The target is PTS sugar transporter subunit IIA from Lactobacillus.

Target sequence: MKIEEEYLRVKISKFSELKDCVINLTRKLEPSLSREEILADIKKRDEMGDGLVSTSILIIHVIDQKIKQDTIFYITLENKISYFSVSEKNDYQLAKVILLVINPKHNLTSANHLMNFIKNK

Starting nanobody, numbered sequentially like the target: EVQLVESGGGVVQPGGSLRLSCAASGSISSENIMAWYRQAPGKQRELVALITRGGSIMSADSVKGRFTISRVNAKDTVYLQMNSLRPEDTALYYCHMLRLINNYFIEYWGQGTLVTVSS

Predicted complex (target, then binder):
Amino acid sequence: MKIEEEYLRVKISKFSELKDCVINLTRKLEPSLSREEILADIKKRDEMGDGLVSTSILIIHVIDQKIKQDTIFYITLENKISYFSVSEKNDYQLAKVILLVINPKHNLTSANHLMNFIKNK
Amino acid sequence: EVQLVESGGGVVQPGGSLRLSCAASGSISSENIMAWYRQAPGKQRELVALITRGGSIMSADSVKGRFTISRVNAKDTVYLQMNSLRPEDTALYYCHMLRLINNYFIEYWGQGTLVTVSS
Repeated sequence: MKIEEEYLRVKISKFSELKDCVINLTRKLEPSLSREEILADIKKRDEMGDGLVSTSILIIHVIDQKIKQDTIFYITLENKISYFSVSEKNDYQLAKVILLVINPKHNLTSANHLMNFIKNK
Repeated sequence: EVQLVESGGGVVQPGGSLRLSCAASGSISSENIMAWYRQAPGKQRELVALITRGGSIMSADSVKGRFTISRVNAKDTVYLQMNSLRPEDTALYYCHMLRLINNYFIEYWGQGTLVTVSS
């Protein structure tokens, strides 16, 4: 299965708007997923750590068997937004988000996709 | 559970060299990116260099030509060779791994090793 990669710029001002953005992107890609299902999928990842990398990049996973087209969204935030890291007990200014929307039956095999986005501002 | 243990920090004069090491606990066969980040007093943590299991490397512009990241996959260890050190390189240096497990990217941070460059 080929992974689609999409680059976006979004204008949001707070974390609750980011959650809405993620839900909307995911449902546009996979209309059969409900808001509640998407939030539950995200929560599964949150139980493994907060997903904060590079001090300003958040990784969000929606992993669900209903996903037909594996997609990575590389999201640049036009304005930085505050994020509280529970694991580090500190506030960070998010500049970027990586949203993975993946069927669990498909195995990602490379991290190279993420390197350019993590390095670049 | 992966634990990252840094070593090799210390006090060095400007123009000197240090080699940092970071060993990952456990047997790591999964795809991952290992990295060095640093945090100077009063500043935010910043990327120094990244390296994948396959050897793809990226470095911050501020350290290009002076710092070299490398890894030995059989030892699950990443290194940072730091040459031509400057006072502005003084920072706490953190090892980081972004590991791919069952389609999840999971982050791990070390506790840091202090590098002080002063004359």

Every structure and binding effect described here is a computational prediction, not a measurement.

Once E31S is introduced into the starting nanobody, the predicted interaction weakens sharply. In CDR1, E31 lies against target T109, S110 and A111 and hydrogen-bonds to the A111 backbone. Serine keeps no steady contact, probably because it is too short. The starting nanobody remains the parent sequence, the best so far and the one that receives the next mutation.

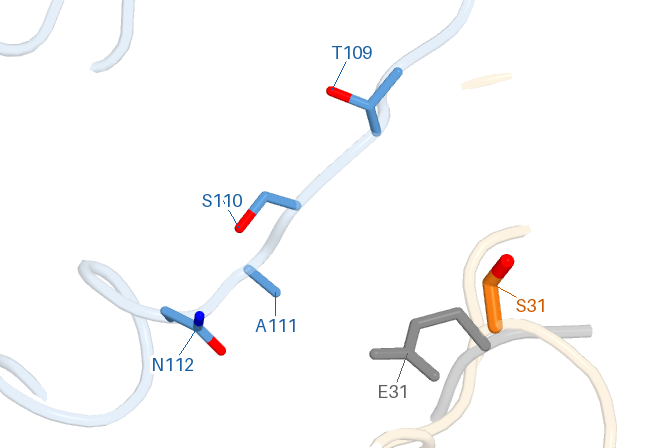
E31S beside target T109, S110 and A111, with the old side chain gray, the new one orange and target residues blue. In every panel, a dashed line is a polar contact in that particular model; only those that persist from model to model count as bonds in the text.

E31Q versus the parent sequence is about equivalent in predicted binding. Glutamine only grazes target T109, S110 and A111, while binder Y37 gains a hydrogen bond to the target V53 backbone. Set beside serine, this suggests that length matters more than charge at position 31. The mutation is not kept.

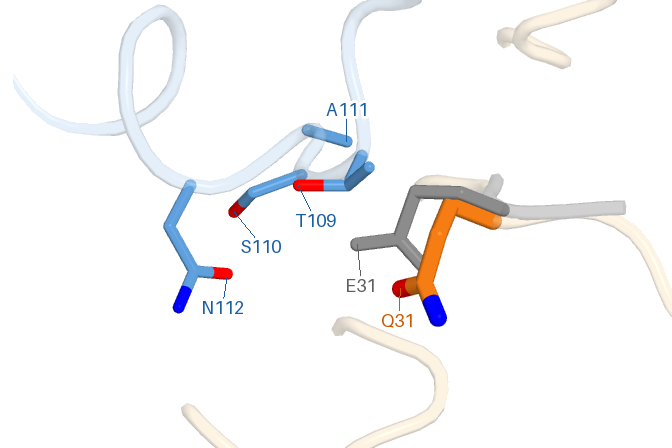
E31Q near target T109, S110 and A111.

It seems that E31I+F105L+E107G is very unfavorable to predicted binding. I31 keeps the glutamate's neighbors but cannot form its hydrogen bond. In CDR3, L105 trades contact with target A111 for I59, and G107 gives up a salt bridge to target R45 while gaining a backbone hydrogen bond with target D50. The design is dropped, with no single cause established.

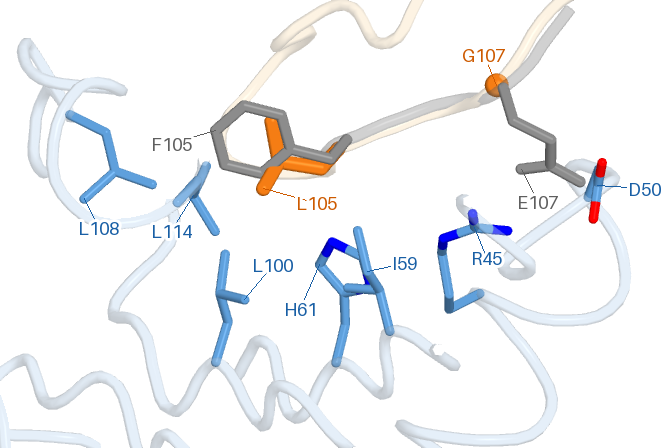
F105L+E107G among target R45, D50, I59 and L114.

Should I57T+L98R+E107D be made, recognition of the target is expected to deteriorate greatly. The complex cannot be modelled reliably, so the new contacts are unknown. I57 in CDR2 is marginal to the interface, but L98 in CDR3 rests on target V53 and I59, a hydrophobic spot that may suit arginine poorly. The parent sequence stands.

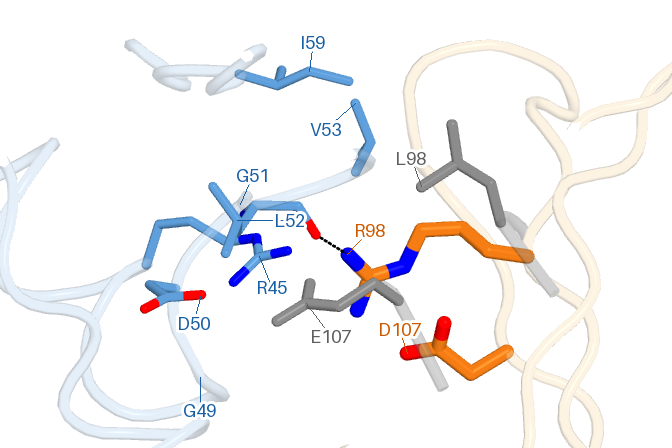
L98R+E107D near target R45, D50, V53 and I59.

With E107P introduced, the modelled interaction strengthens. The glutamate forms a salt bridge with target R45 and a hydrogen bond to the G51 backbone, but also sits near the like-charged target D50. Proline instead nestles against target G51, L52 and V53, and binder H96 gains a hydrogen bond to the V53 backbone. Relief of repulsion and a stiffer CDR3 plausibly outweigh the lost polar bonds. This design becomes the parent sequence.

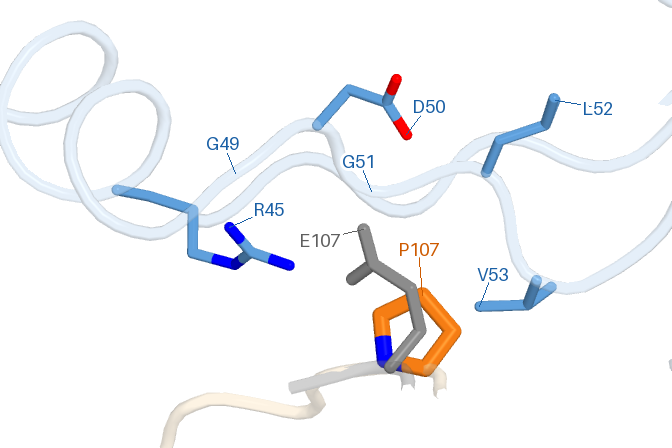
E107P beside target R45, D50, G51, L52 and V53.

Against the new parent sequence, I33Y+S56T+Y104R is predicted to be far weaker. No dependable binding arrangement emerges. In the parent, I33 touches target A111, S56 touches target M115, and Y104 lies among target R45, M48, H61 and I63. Arginine there would bring positive charge toward R45, though the other mutations may share the blame. None is kept.

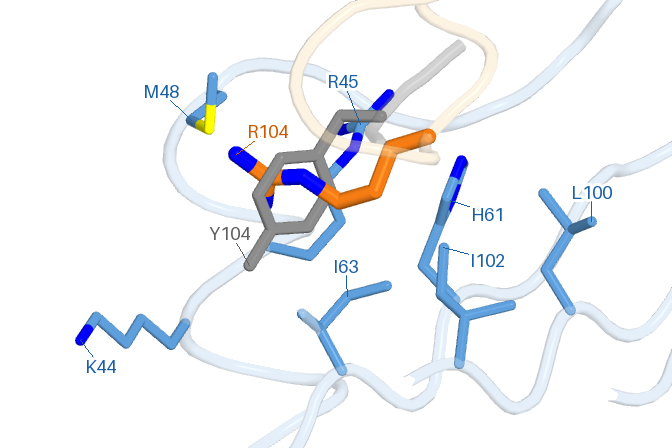
Y104R near target R45, M48, H61 and I63.

The combination I57K+I106D+P107L appears highly unfavorable to computed binding. Again the nanobody's placement is uncertain. Aspartate replaces a hydrophobic side chain that leans on target R45 and M48, and leucine removes the proline's backbone constraint. Either could be costly, and the design is set aside.

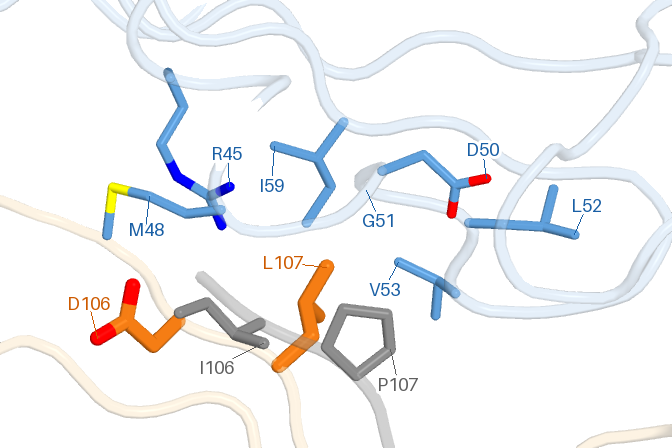
I106D+P107L near target R45, M48, G51 and L52.

If F105L is made alone, predicted recognition deteriorates greatly. Leucine preserves the backbone hydrogen bonds to target R45 and H61 and the hydrophobic contacts with target I59, L100 and L114. It loses target A111, as does binder I33, and binder E31 loses its hydrogen bond there. A shifted fit against this helix may contribute, but the contacts alone do not explain so large a drop. F105 stays.

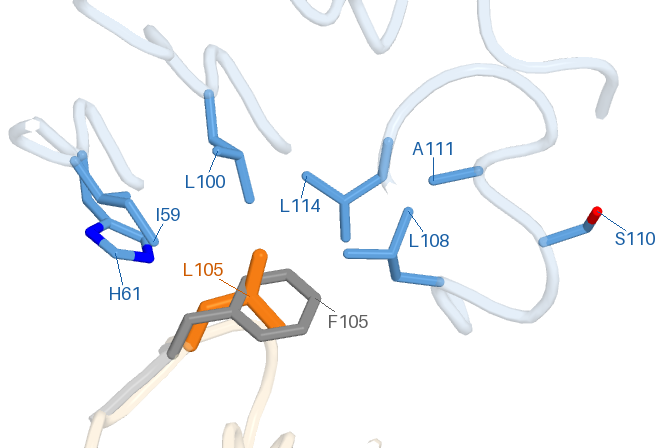
F105L among target I59, H61, L100, A111 and L114.

Once I33R is introduced, the computed interaction weakens sharply. The side chain moves from target A111 to M115, and binder E31 loses its hold on target S110 and A111. A long, charged residue probably fits this nonpolar helix face badly. The mutation is discarded.

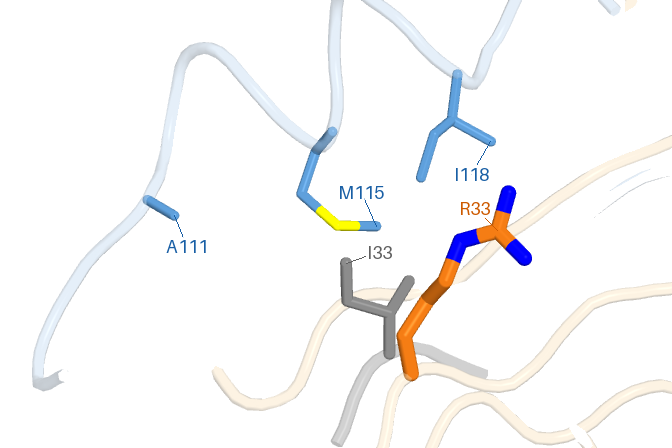
I33R near target A111, M115 and I118.

E31W+Y104M+I106P versus the parent sequence is much weaker in the prediction. The complex is too uncertain to read contacts from. The design puts a bulky ring by target S110 and A111 and alters both binder residues that cover target R45 and M48, so the causes cannot be separated. It is not carried forward.

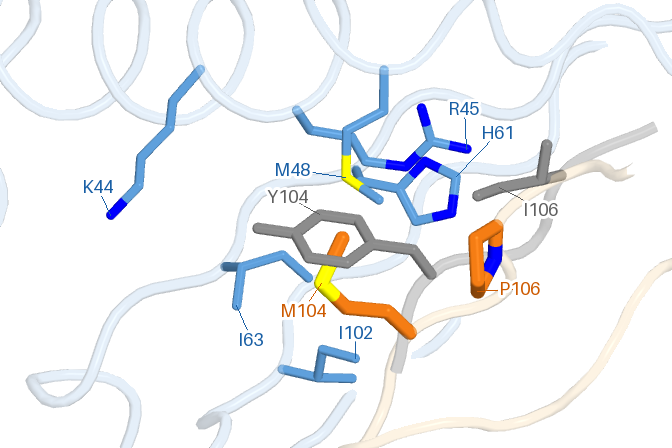
Y104M+I106P near target R45, M48, H61 and I63.

It seems that Y104K, placed in the parent sequence, is very unfavorable to predicted binding. This mutation alone leaves no reliable model of the complex. Tyrosine offers a broad, flat surface to target R45, M48, H61 and I63, which a thin, charged lysine presumably cannot replace. Y104 is retained.

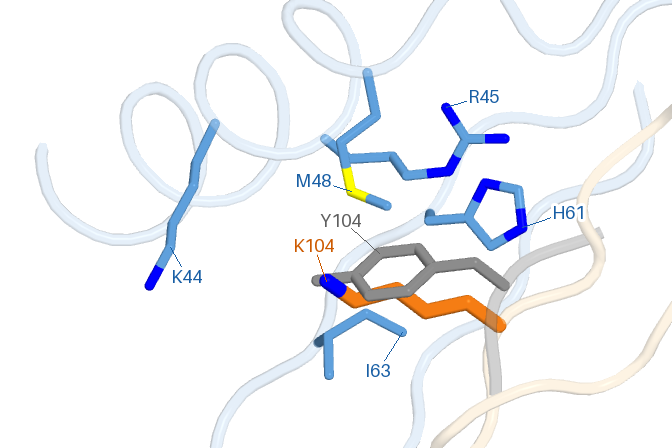
Y104K near target K44, R45, M48, H61 and I63.

Should H96K+L98E+N103V be made, modelled recognition deteriorates greatly. No trustworthy placement is found. The design replaces H96, which hydrogen-bonds to the target V53 backbone, and puts a charge by target V53 and I59. It also removes the N103 amide, which can bond to the target L108 backbone as valine's side chain cannot. Any of these may matter, and the parent sequence stands.

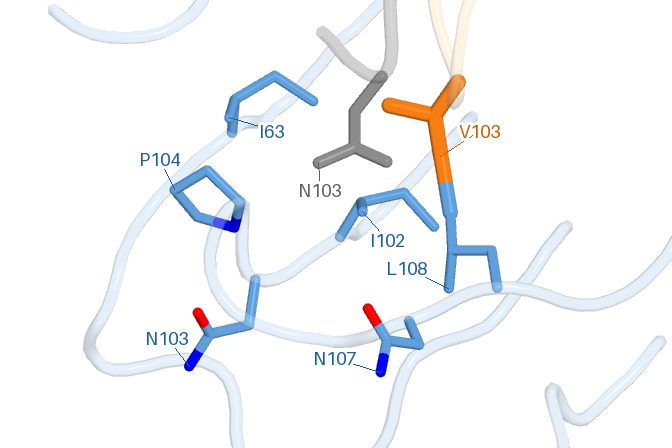
N103V near target I102, P104, N107 and L108.

With L50Y+S59T+Y104E introduced, the predicted interaction becomes far weaker. The new contacts cannot be determined. In CDR2, L50 rests on target M115 and I118, while S59 only brushes target K119. Glutamate at 104 could in principle pair with target R45, but like the other replacements there it lacks the ring, which may be what counts. The design is dropped.

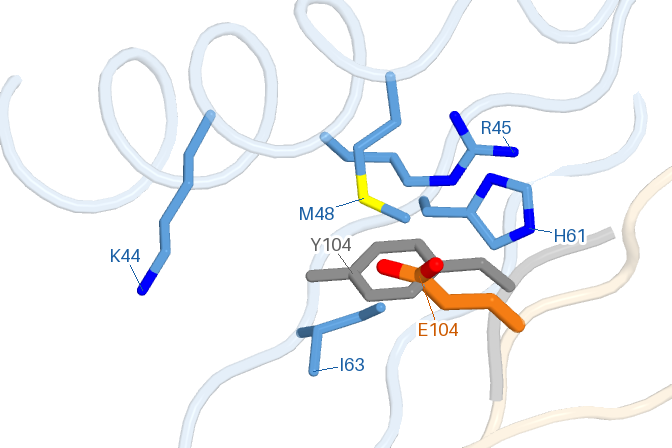
Y104E near target K44, R45, M48 and H61.

Compared with the parent sequence, L50Y+L98F+L100E is predicted to be weaker. Y50 keeps target M115 but loses I118, and F98 exchanges target I59 for L114 and M115. E100 loses target L108 and scarcely reaches T109, while binder E31 comes away from target S110 and A111. The phenylalanine's new contacts apparently do not offset these losses, and nothing is kept.

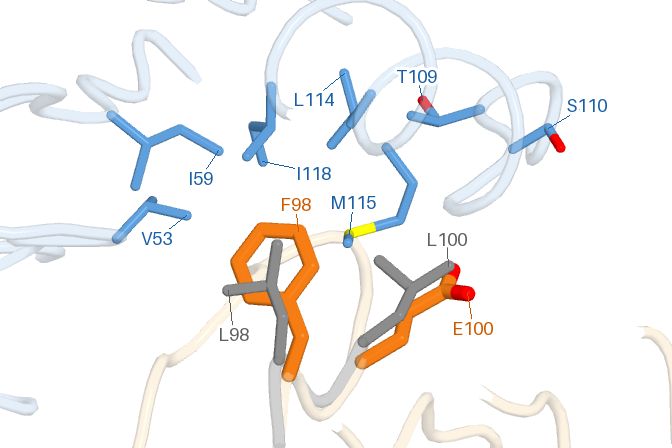
L98F+L100E among target V53, I59, T109, L114 and M115.

The set E31F+H96Y+L100K looks highly unfavorable to computed binding. F31 finds no stable partner, and K100 keeps target L108 but loses T109, although Y96 still hydrogen-bonds to the target V53 backbone. Binder L50 also loses target I118, and binder T52 and S56 lose M115, suggesting that CDR2 loosens from the helix. The parent sequence is unchanged.

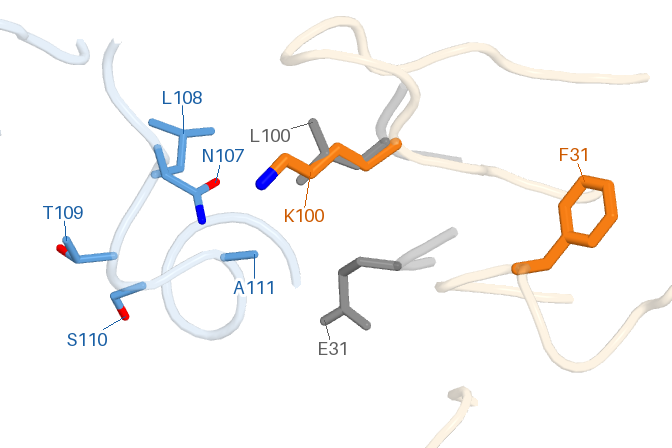
E31F+L100K near target L108, T109, S110 and A111.

If I33V+S59T+F105V is made, recognition of the target is expected to improve. V33 moves from target A111 to L114 and I118. V105 keeps the backbone hydrogen bonds and target I59 and L114, and exchanges target L100 and A111 for F117. T59 makes no steady contact. Binder L47 and L98 now also reach target I118, although E31 loses its hydrogen bond. The smaller side chains may let the helix settle differently against the nanobody, but no mutation can be credited alone, and since leucine at 105 fares badly, shrinking that residue is no general recipe. This design becomes the parent sequence.

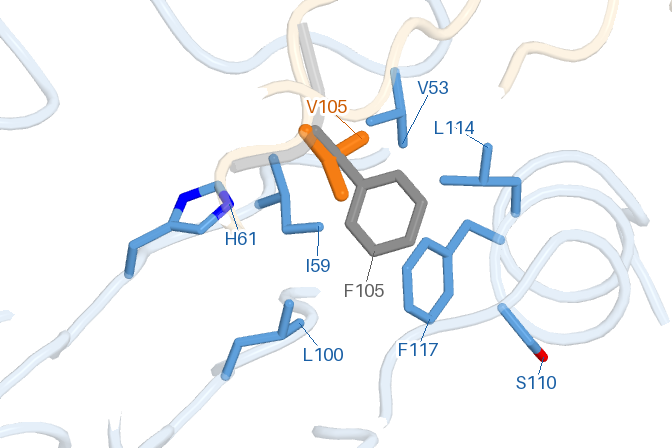
F105V among target I59, H61, L100, L114 and F117.

Once L50Y is introduced into this parent sequence, the predicted interaction weakens sharply. Tyrosine keeps target M115 but trades I118 for K119, and binder V33 is displaced from target L114 and I118 to M115. The larger ring likely disrupts the hydrophobic cluster around I118, a contact that Y50 also loses in L50Y+L98F+L100E. L50 stays.

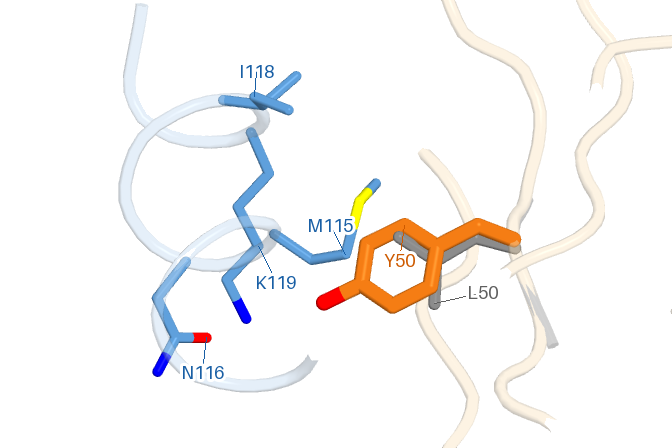
L50Y beside target M115, I118 and K119.

The best design overall is I33V+S59T+F105V+E107P, with a confidently modelled interface and better predicted binding than the starting nanobody.

Its sequence: EVQLVESGGGVVQPGGSLRLSCAASGSISSENVMAWYRQAPGKQRELVALITRGGSIMTADSVKGRFTISRVNAKDTVYLQMNSLRPEDTALYYCHMLRLINNYVIPYWGQGTLVTVSS

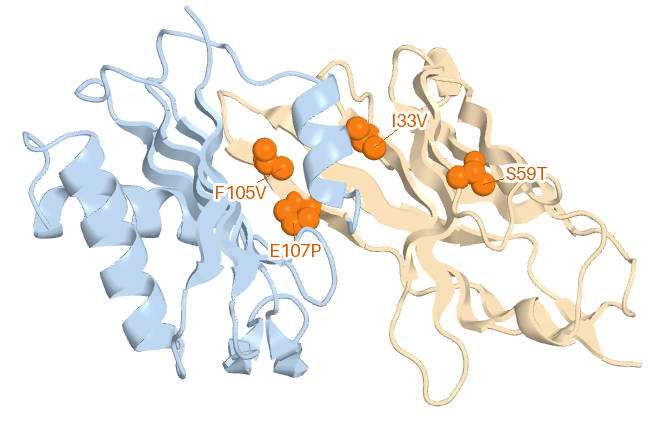
The final complex, with the target pale blue, the binder pale orange and side chains that differ from the start as orange spheres.

For this target, the predictions favor an interface carried largely by CDR3. They favor tyrosine at binder position 104 against target R45, M48, H61 and I63, with I106 retained alongside. At 105 they favor a hydrophobic residue whose backbone bonds to target R45 and H61: phenylalanine, or valine in the company of V33 and T59. At 107 they favor proline against target G51 and L52 over the original glutamate. The best design also keeps binder H96 and N103 for hydrogen bonds to the target backbone, and L100 against target T109, though these are varied only in combinations.

Along the target helix bearing L114, M115 and I118, the predictions favor compact aliphatic side chains at binder positions 33, 50 and 98, with glutamate or glutamine tolerated at 31 nearby. The mutations they most clearly disfavor, each in the parent sequence where it is tried alone, are E31S, I33R, L50Y, Y104K and F105L. More broadly, they argue against putting charge into hydrophobic contacts or crowding the cluster around target I118.